Designing an antibody against a DNA-packaging protein from Eubacteriales

How can an antibody hold a surface where charged and greasy side chains sit side by side? This site on a DNA-packaging protein from Eubacteriales mixes lysines and arginines with leucine, methionine and aromatic residues, across helices and loops. Binding buries some of these groups, and each polar one that gives up its water needs a suitable partner in exchange. Every structure and outcome here is computed, and none is measured.

The target sequence: MSQVEDIRRALRISNDSLDDEIRDTIDAAVLDLRTAGAGRGDVDALTRMAVKLYARWQFDYRGKGEQYRQAYESLKAALSLCPEYREDDGDG

The starting antibody Fv: VH: EVQLEESGPELVKPGASVKISCKASGYTDDDFLYNWLRQKPGQGLEWIGWVLFMFPSLNEKFKDKATLTADTSSSIVYMHLSSLTSDDNAVYFCTRDDEELDGEYWGEGTLLTVSS VL: DILMTQTPLSLPVSLGDQASISCRSSQSLLNSNGNHNLEWYLQKPGQSPTLLIYKASNRASGVPDRFSGSGSGTDFTLKISRVEAEDLGVYYCFQGATPPNTFGAGTKLEVK

Predicted starting complex, target first:
């Protein structure tokens, strides 16, 4: 199952009409994680969780986007402190 | 179908602590929002906090009373209540978003009775 | 804290009547996405509450279409077009927009 398909299901979207927006959202989440120094853990369970939380925040899933934002920010912060997820910004 | 199983009724002495559990039956992911609420006898509903993934957010009113945690591998969330008094007598509910439908699951409630 | 004021607190009806319950918040519930994080719950006697409406106007799955939610900003309404016996109980509005999340005091829908 593609990540776009996973996120579509997580948002309860029944067709592919928003797949381009979903893909852009996934790319934005990955970029945001990388910018925070948490981009080295790509395509693992915690990174996939972070993208899902981000998407639910951005789409205001069930009106609870603020709760998903807080969880996303907490996970991003935790990952940025984890050596295996830290991305060097040129000097370490 | 997912059901939320709360731990059974608790009868405790003043000053004790309890840990109430809420387990989602069936297969589910660990990325859903759980809420904890309480309802004192003859009164309305009061929000205690939520847990999303492993991250809690607690109503400031309960910061010295309650601690919310999760075991994401087992799909169980916990609420630890400390320094209990008769003011804590209530039914405690857990809830979770329904991943398959536009809905919510509710536990049956955990009756807490603090006896003198 | 956001105060949620429900009116009426008690609503006696005959079965088949239309019922209308008001919920007013002390602050706007509009979020940055243009939605209102306002929910309606029904608690039947001796049972856990169940979700009826989320985002002010969206019916939860399995909720009959005789239930409808409306409103914006600070003023919200739950309407039941034809009350059935299974609809009796206490109705609560809830905001999840601003911590701490808060409930209204409840409206008891009961037979005259």

Binder residues carry H: for the heavy chain or L: for the light chain, and target residues have no prefix. Numbering is sequential along each chain. Each design is made from and compared with the baseline, the best design so far.

What does H:F55P, in CDR-H2, do to the starting design? Computed binding goes down. H:Phe55 lies against Ser74 and Leu75 on a target helix, whereas proline only grazes Ser74. Losing the ring's cover over Leu75 is a likely cost, though proline also restricts the backbone of the loop.

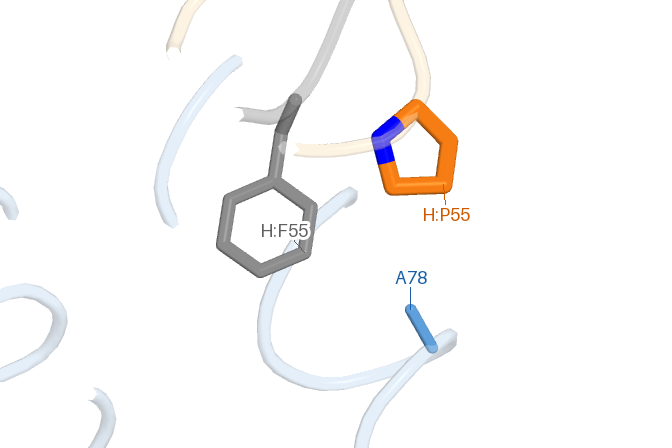
H:F55P is shown with target Ala78 and the old binder laid onto the new pose; in the close-ups, old side chains are gray, new ones orange and target residues blue. Only one of the repeated predictions is pictured each time, with dashes for its possible hydrogen bonds; the text goes by what most predictions agree on, which may be fewer bonds.

How does the pair H:D98S and L:N33K fare? Predicted binding is weaker. Position H:98 in CDR-H3 has only marginal contact as either residue. In CDR-L1, L:Lys33 stays against Asp60 and both touches and hydrogen-bonds to Gln58, whose backbone the asparagine bound. Elsewhere, the backbone hydrogen bond between L:Gly96 and Gln67 disappears. Neither mutation can be singled out as the cause.

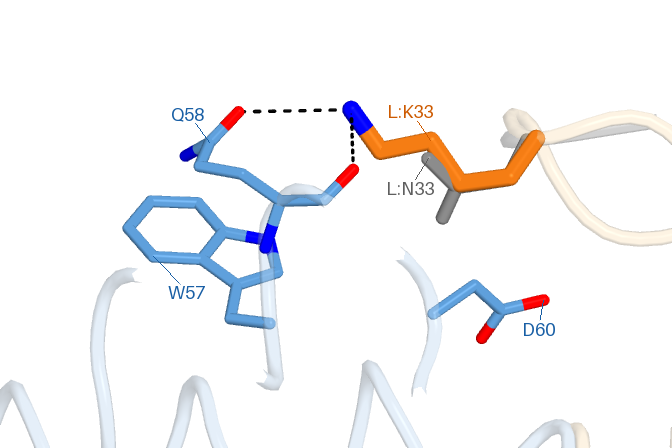
L:N33K is shown with target Trp57, Gln58 and Asp60.

What follows from combining H:D29W, H:D98E and H:G103N? The calculation disfavors the set. H:Trp29 in CDR-H1 reaches Ala45, replacing an acid loosely near Lys52. H:Glu98 finds no lasting partner, and H:Asn103 keeps glycine's backbone hydrogen bond to Arg62. H:Asp31, however, loses its backbone hydrogen bond to Arg56, which may outweigh the tryptophan's new contact.

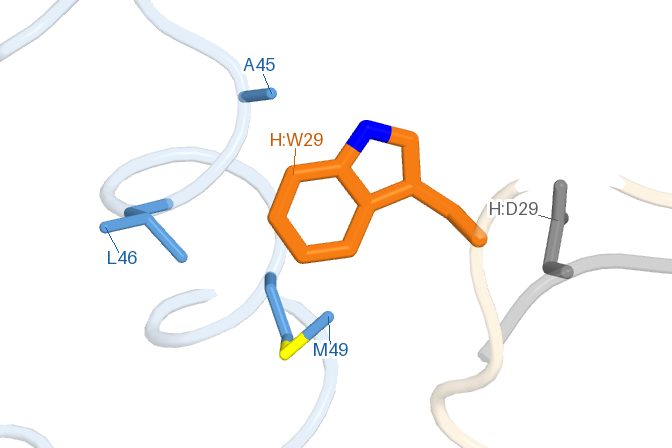
H:D29W is shown with target Ala45, Leu46 and Met49, with the old binder laid onto the new pose.

What happens when L:N33K is joined by H:L52I and H:E100R? Computed binding goes up, and all three enter the baseline. In CDR-H2, the branched H:Ile52 keeps leucine's contacts with Tyr68 and Ala71 and exchanges Leu53 for Gln67. H:Arg100 preserves a backbone hydrogen bond to Arg12, which needs no particular side chain. L:Lys33 now lies along Trp57 as well as Gln58 and Asp60, a setting suited to a long carbon chain with a positive tip. Nearby, H:Leu33 gains a backbone hydrogen bond to Tyr68. A closer overall fit is plausible, but the credit cannot be divided.

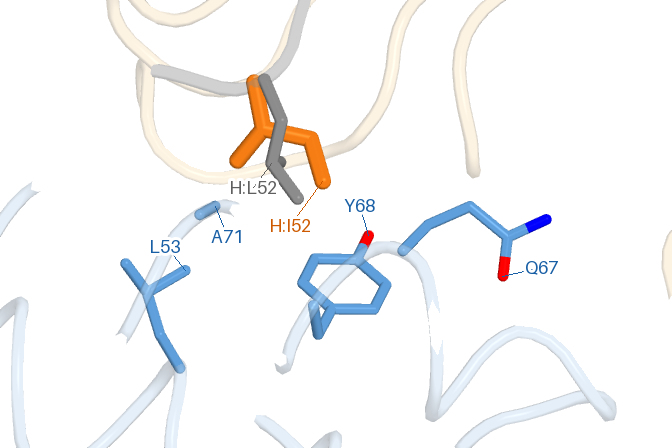
H:L52I is shown with target Leu53, Gln67, Tyr68 and Ala71.

Where do H:D31N and H:R100H take this baseline? They make predicted binding weaker. H:Asp31 in CDR-H1 forms salt bridges with Lys52 and Arg56. Asparagine has nearly the same shape and keeps the backbone hydrogen bond to Arg56, but without a charge it forms neither bridge. That is a likely cost, although H:His100 also loses the backbone hydrogen bond to Arg12.

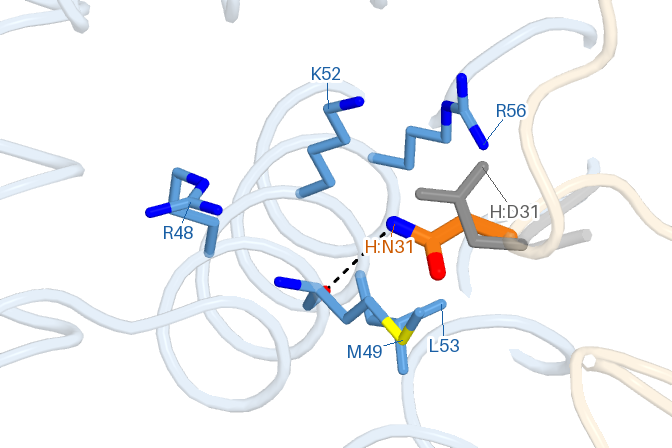
H:D31N is shown with target Met49, Lys52, Leu53 and Arg56.

What comes of H:L101I in CDR-H3 with L:N101Y in CDR-L3? The pair is favored by the calculation and is carried forward. H:101 only brushes Arg12 as either residue. L:Asn101 scarcely reaches Gln67, whereas the longer tyrosine rests against it and adds a hydrogen bond. L:Lys55 also engages Asp60, while H:Glu104 loses its salt bridge to Lys64. The tyrosine is the more visible explanation, but it is not tested apart from the isoleucine.

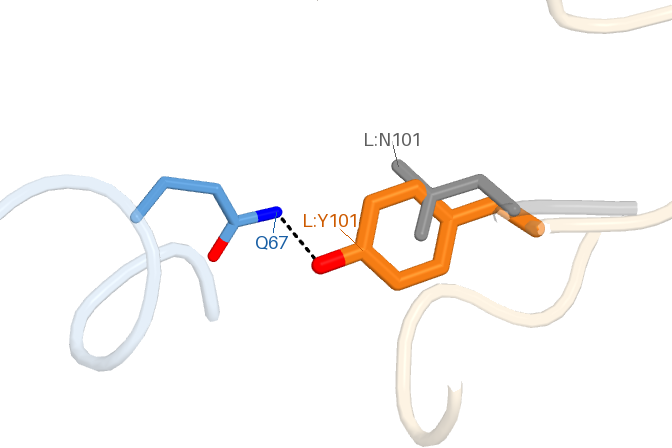
L:N101Y is shown with target Gln67.

How do the neighboring CDR-H1 mutations H:F32L and H:L33E fare? Computed binding drops. H:Leu32 keeps phenylalanine's contact with Arg56 but leaves Tyr61 for Met49 and Lys52. H:Glu33, replacing a leucine against Gln67 and Tyr68, hydrogen-bonds to both and forms a salt bridge with Lys64. Meanwhile H:Asp29 and H:Asp31 lose their bridges to Lys52, though other acids gain bridges. The new polar contacts may not repay the cost of burying a charge and rearranging the loop.

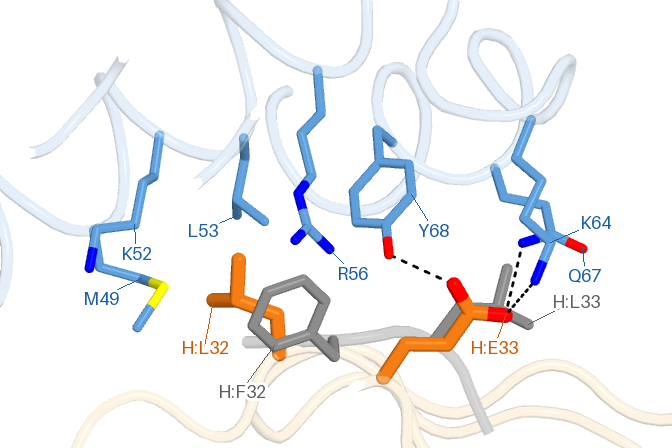
H:L33E and H:F32L are shown with target Met49, Lys52, Arg56, Lys64, Gln67 and Tyr68.

What is the effect of H:D98N alone? Predicted binding is about the same, so the baseline stays. The aspartate is only loosely near Arg12 and Tyr61, and the asparagine makes backbone hydrogen bonds with them. These bring no net gain, and the charge at H:98 appears to matter little.

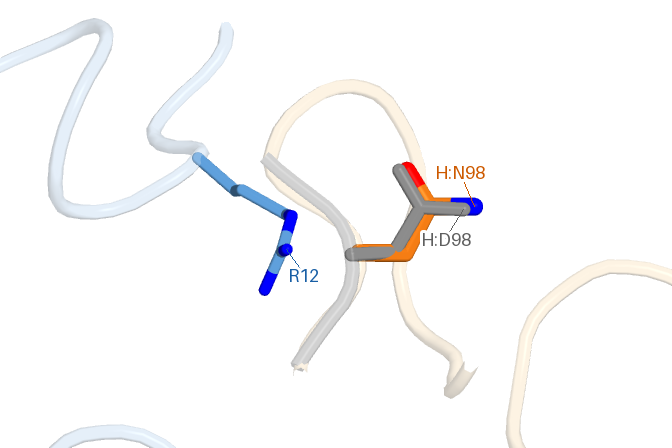
H:D98N is shown with target Arg12.

What about H:I52T, H:I101D and L:N31L together? Computed binding falls sharply. The smaller, more polar H:Thr52 retains Ala71 but lets go of Gln67 and Tyr68. L:Leu31 in CDR-L1 cannot reproduce asparagine's hydrogen bond to Asp60. H:Asp101 adds a backbone hydrogen bond to Arg12, apparently too little to offset poorer packing in one place and a lost polar partner in another.

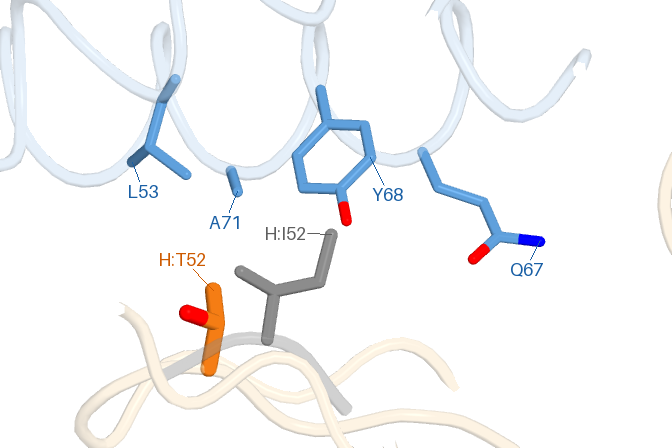
H:I52T is shown with target Leu53, Gln67, Tyr68 and Ala71.

How does the design respond to H:S57L and the framework mutation L:Y54G? Predicted binding is far weaker. H:57 hardly meets Gln70 as serine or leucine. L:Tyr54 lies against Arg62, and aromatic rings make good partners for arginine's flat, charged end. Glycine offers no such surface, and L:Asn37 and L:Lys55 also lose contacts with Gly63 and Asp60 in the same target loop. Removing the tyrosine is therefore the likelier cause.

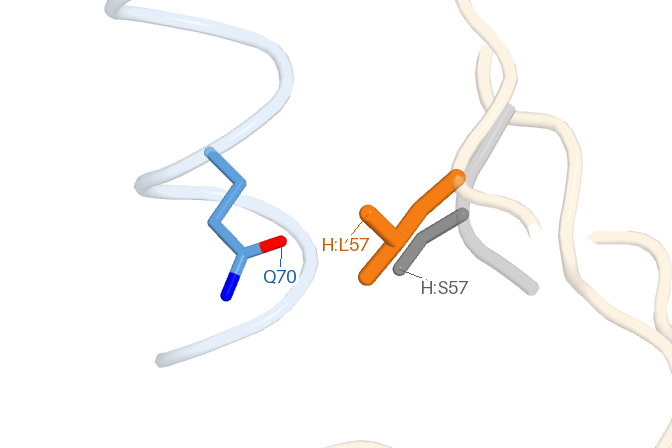
H:S57L is shown with target Gln70.

What does H:D31Y do by itself? It is disfavored by the calculation. Tyrosine touches Met49, Lys52 and Arg56 and hydrogen-bonds to Arg56, but the aspartate's salt bridges are gone. The pose shifts, and H:Phe32 leaves Arg56 and Tyr61. As with asparagine, neutral contacts seem a poor substitute for a negative charge here.

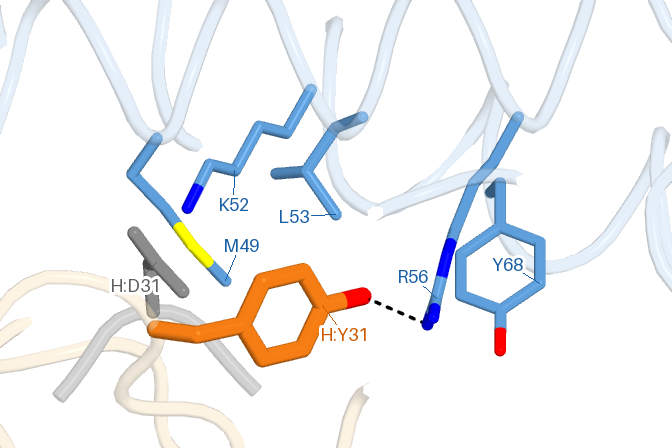
H:D31Y is shown with target Met49, Lys52, Leu53, Arg56 and Tyr68, with the old binder laid onto the new pose.

What results from H:R100E, H:D102S and L:N31D? Computed binding goes down steeply. The heavy-chain positions have little target contact before or after. L:Asp31, however, puts a negative charge beside Asp60, where asparagine supplied a hydrogen bond, so repulsion is a reasonable suspect. Both this design and the one with leucine at L:31 give up that bond, although each carries other mutations too.

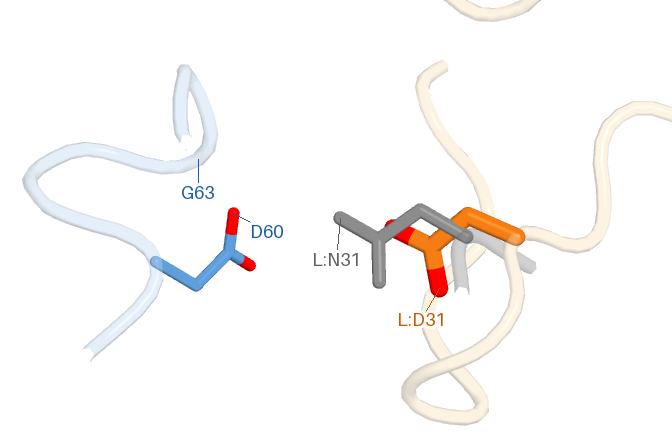
L:N31D is shown with target Asp60 and Gly63.

And the light-chain pair L:K33F and L:G96L? Predicted binding hardly moves, and neither mutation is kept. L:Phe33 covers Trp57, Gln58 and Asp60 as lysine does, without the hydrogen bond to Gln58. L:Leu96 in CDR-L3 gains contact with Lys64, while L:Asn37 loses its hold on Gly63. Gains and losses may cancel, and the result suggests that L:33 need not be positive.

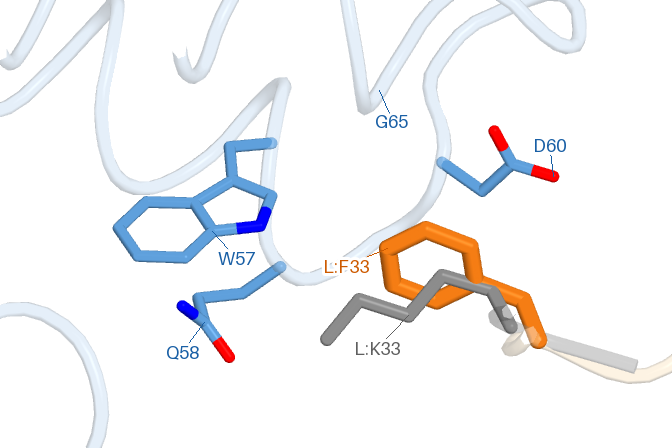
L:K33F is shown with target Trp57, Gln58, Asp60 and Gly65.

What happens with H:F32G as the only mutation? Predicted binding is stronger, and this design becomes the baseline. Glycine gives up the ring's contacts with Arg56 and Tyr61 and makes no lasting ones itself, and H:Leu33 leaves Tyr68. Other residues move in: H:Asp31 against Lys52, H:Asp97 against Arg62 and H:Glu99 against Arg9. Removing bulk or freeing the backbone may let these acidic loops settle closer to the basic surface. A side chain can touch the target without being the best choice for its position.

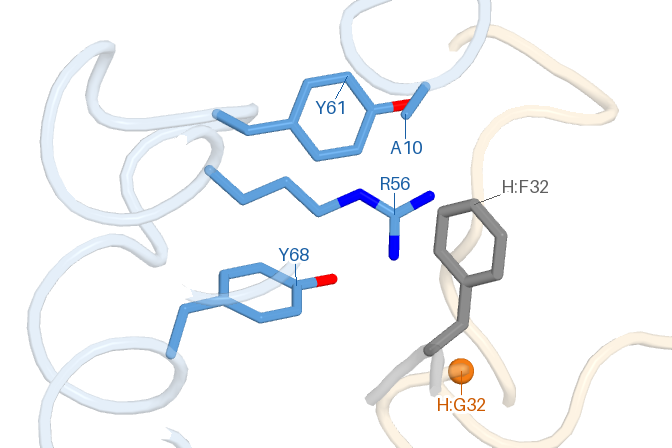
H:F32G is shown with target Ala10, Arg56, Tyr61 and Tyr68.

How do H:F55N and L:E39K compare with that baseline? The calculation strongly disfavors them. H:Asn55 touches Ala71 and hydrogen-bonds to Ser74 but, like proline earlier, abandons Leu75. L:Glu39 in CDR-L1 forms salt bridges with Arg62 and Lys64, and lysine replaces them with a positive charge close to Lys64. Either mutation could be costly, and their shares are unknown.

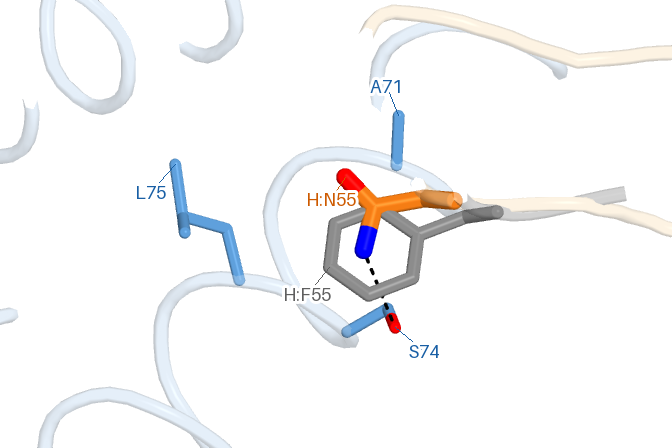
H:F55N is shown with target Ala71, Ser74 and Leu75.

What does the single mutation H:D31R bring? It brings a large fall in computed binding. Arginine touches Met49 but loses the salt bridges to Lys52 and Arg56 and the backbone hydrogen bond to Arg56. H:Asp29 and H:Asp97 lose bridges too. Together with the neutral replacements, this suggests that the basic patch calls for an acid.

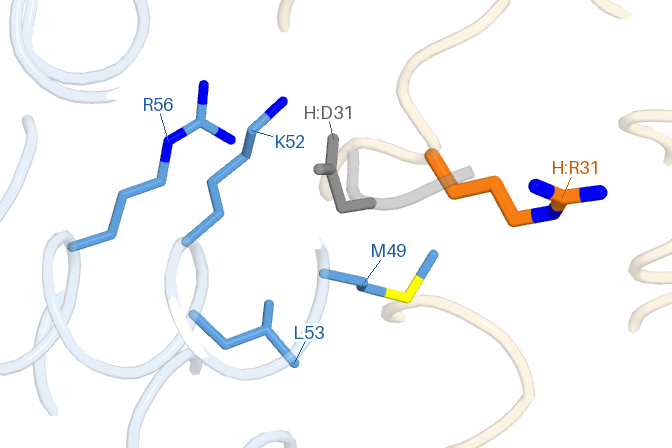
H:D31R is shown with target Met49, Lys52, Leu53 and Arg56.

What if H:D31R comes with H:F55R and H:E104T? Predicted binding is again far weaker than the baseline's. H:Arg31 now sits close to the like charge of Lys52. H:Arg55 keeps contact with Ser74 and Leu75 and adds Ala71, but brings a charge to a largely nonpolar patch. H:Thr104 trades a salt bridge with Arg62 for a hydrogen bond. Since H:D31R alone causes a large predicted loss, little can be concluded about the other two.

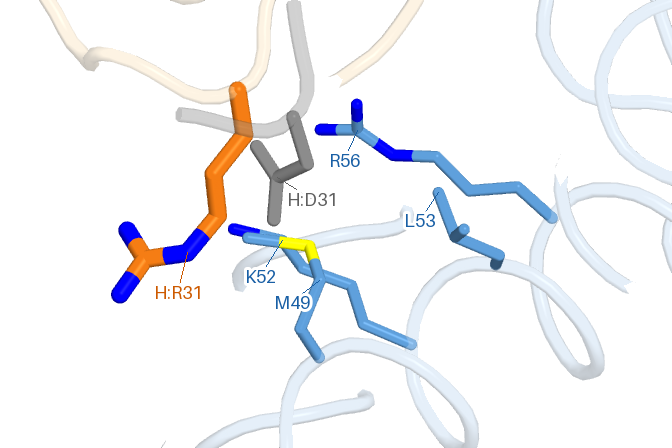
H:D31R is shown in this combination with target Met49, Lys52, Leu53 and Arg56.

What changes with L:Y101F? Computed binding is essentially unchanged, and the tyrosine stays. Phenylalanine lacks the hydroxyl and loses the hydrogen bond to Gln67, yet its ring still rests against that residue. Whatever this position contributes probably comes more from the ring than from the hydrogen bond.

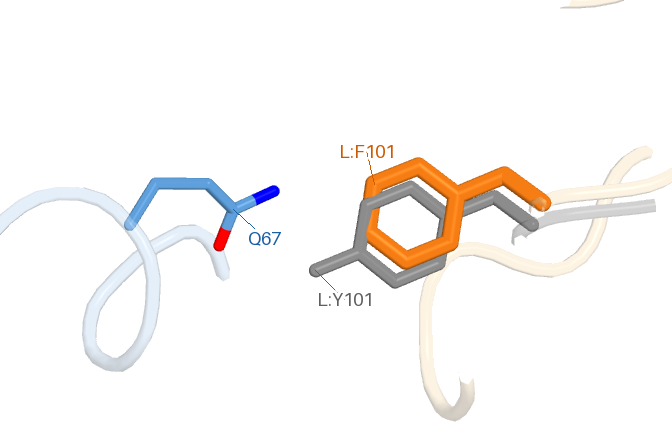
L:Y101F is shown with target Gln67.

The best design overall carries H:F32G, H:L52I, H:E100R, H:L101I, L:N33K and L:N101Y. Its predicted binding is far stronger than that of the starting design, and its interface is modelled with confidence.

Its sequences: VH: EVQLEESGPELVKPGASVKISCKASGYTDDDGLYNWLRQKPGQGLEWIGWVIFMFPSLNEKFKDKATLTADTSSSIVYMHLSSLTSDDNAVYFCTRDDERIDGEYWGEGTLLTVSS VL: DILMTQTPLSLPVSLGDQASISCRSSQSLLNSKGNHNLEWYLQKPGQSPTLLIYKASNRASGVPDRFSGSGSGTDFTLKISRVEAEDLGVYYCFQGATPPYTFGAGTKLEVK

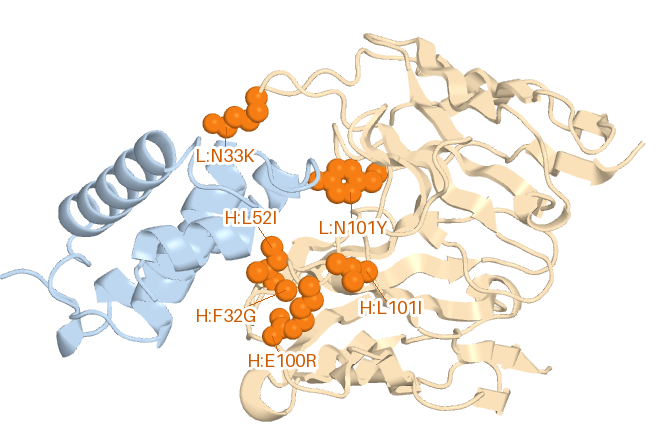
The whole final complex is shown with the target in pale blue, the binder in pale orange and the side chains that differ from the start as orange spheres.

The predictions favor a binder that meets this target's basic residues with acids. The clearest case is H:Asp31 against Lys52 and Arg56, supported in the model by H:Asp29 and H:Glu99. H:Asp97, H:Glu104 and L:Glu39 pair with Arg62, and L:Glu39 also with Lys64. The target's Asp60 calls for neutral hydrogen-bond donors such as L:Asn31 and L:Asn35.

On the helices, the predictions favor nonpolar side chains: H:Ile52 against Tyr68 and Ala71, H:Phe53 against Leu46 and Met49, and H:Phe55 over Leu75. Aromatic rings suit L:54 beside Arg62 and L:101 beside Gln67, L:33 appears to accept lysine or phenylalanine along Trp57, and H:32 does better as glycine than as phenylalanine.

The calculations argue most directly against replacing the acid at H:31 or putting proline at H:55. With less certainty, because those mutations come in groups, they also disfavor an acid at L:31 or H:33, a lysine at L:39, small polar residues at H:52 or H:55, and loss of the ring at L:54.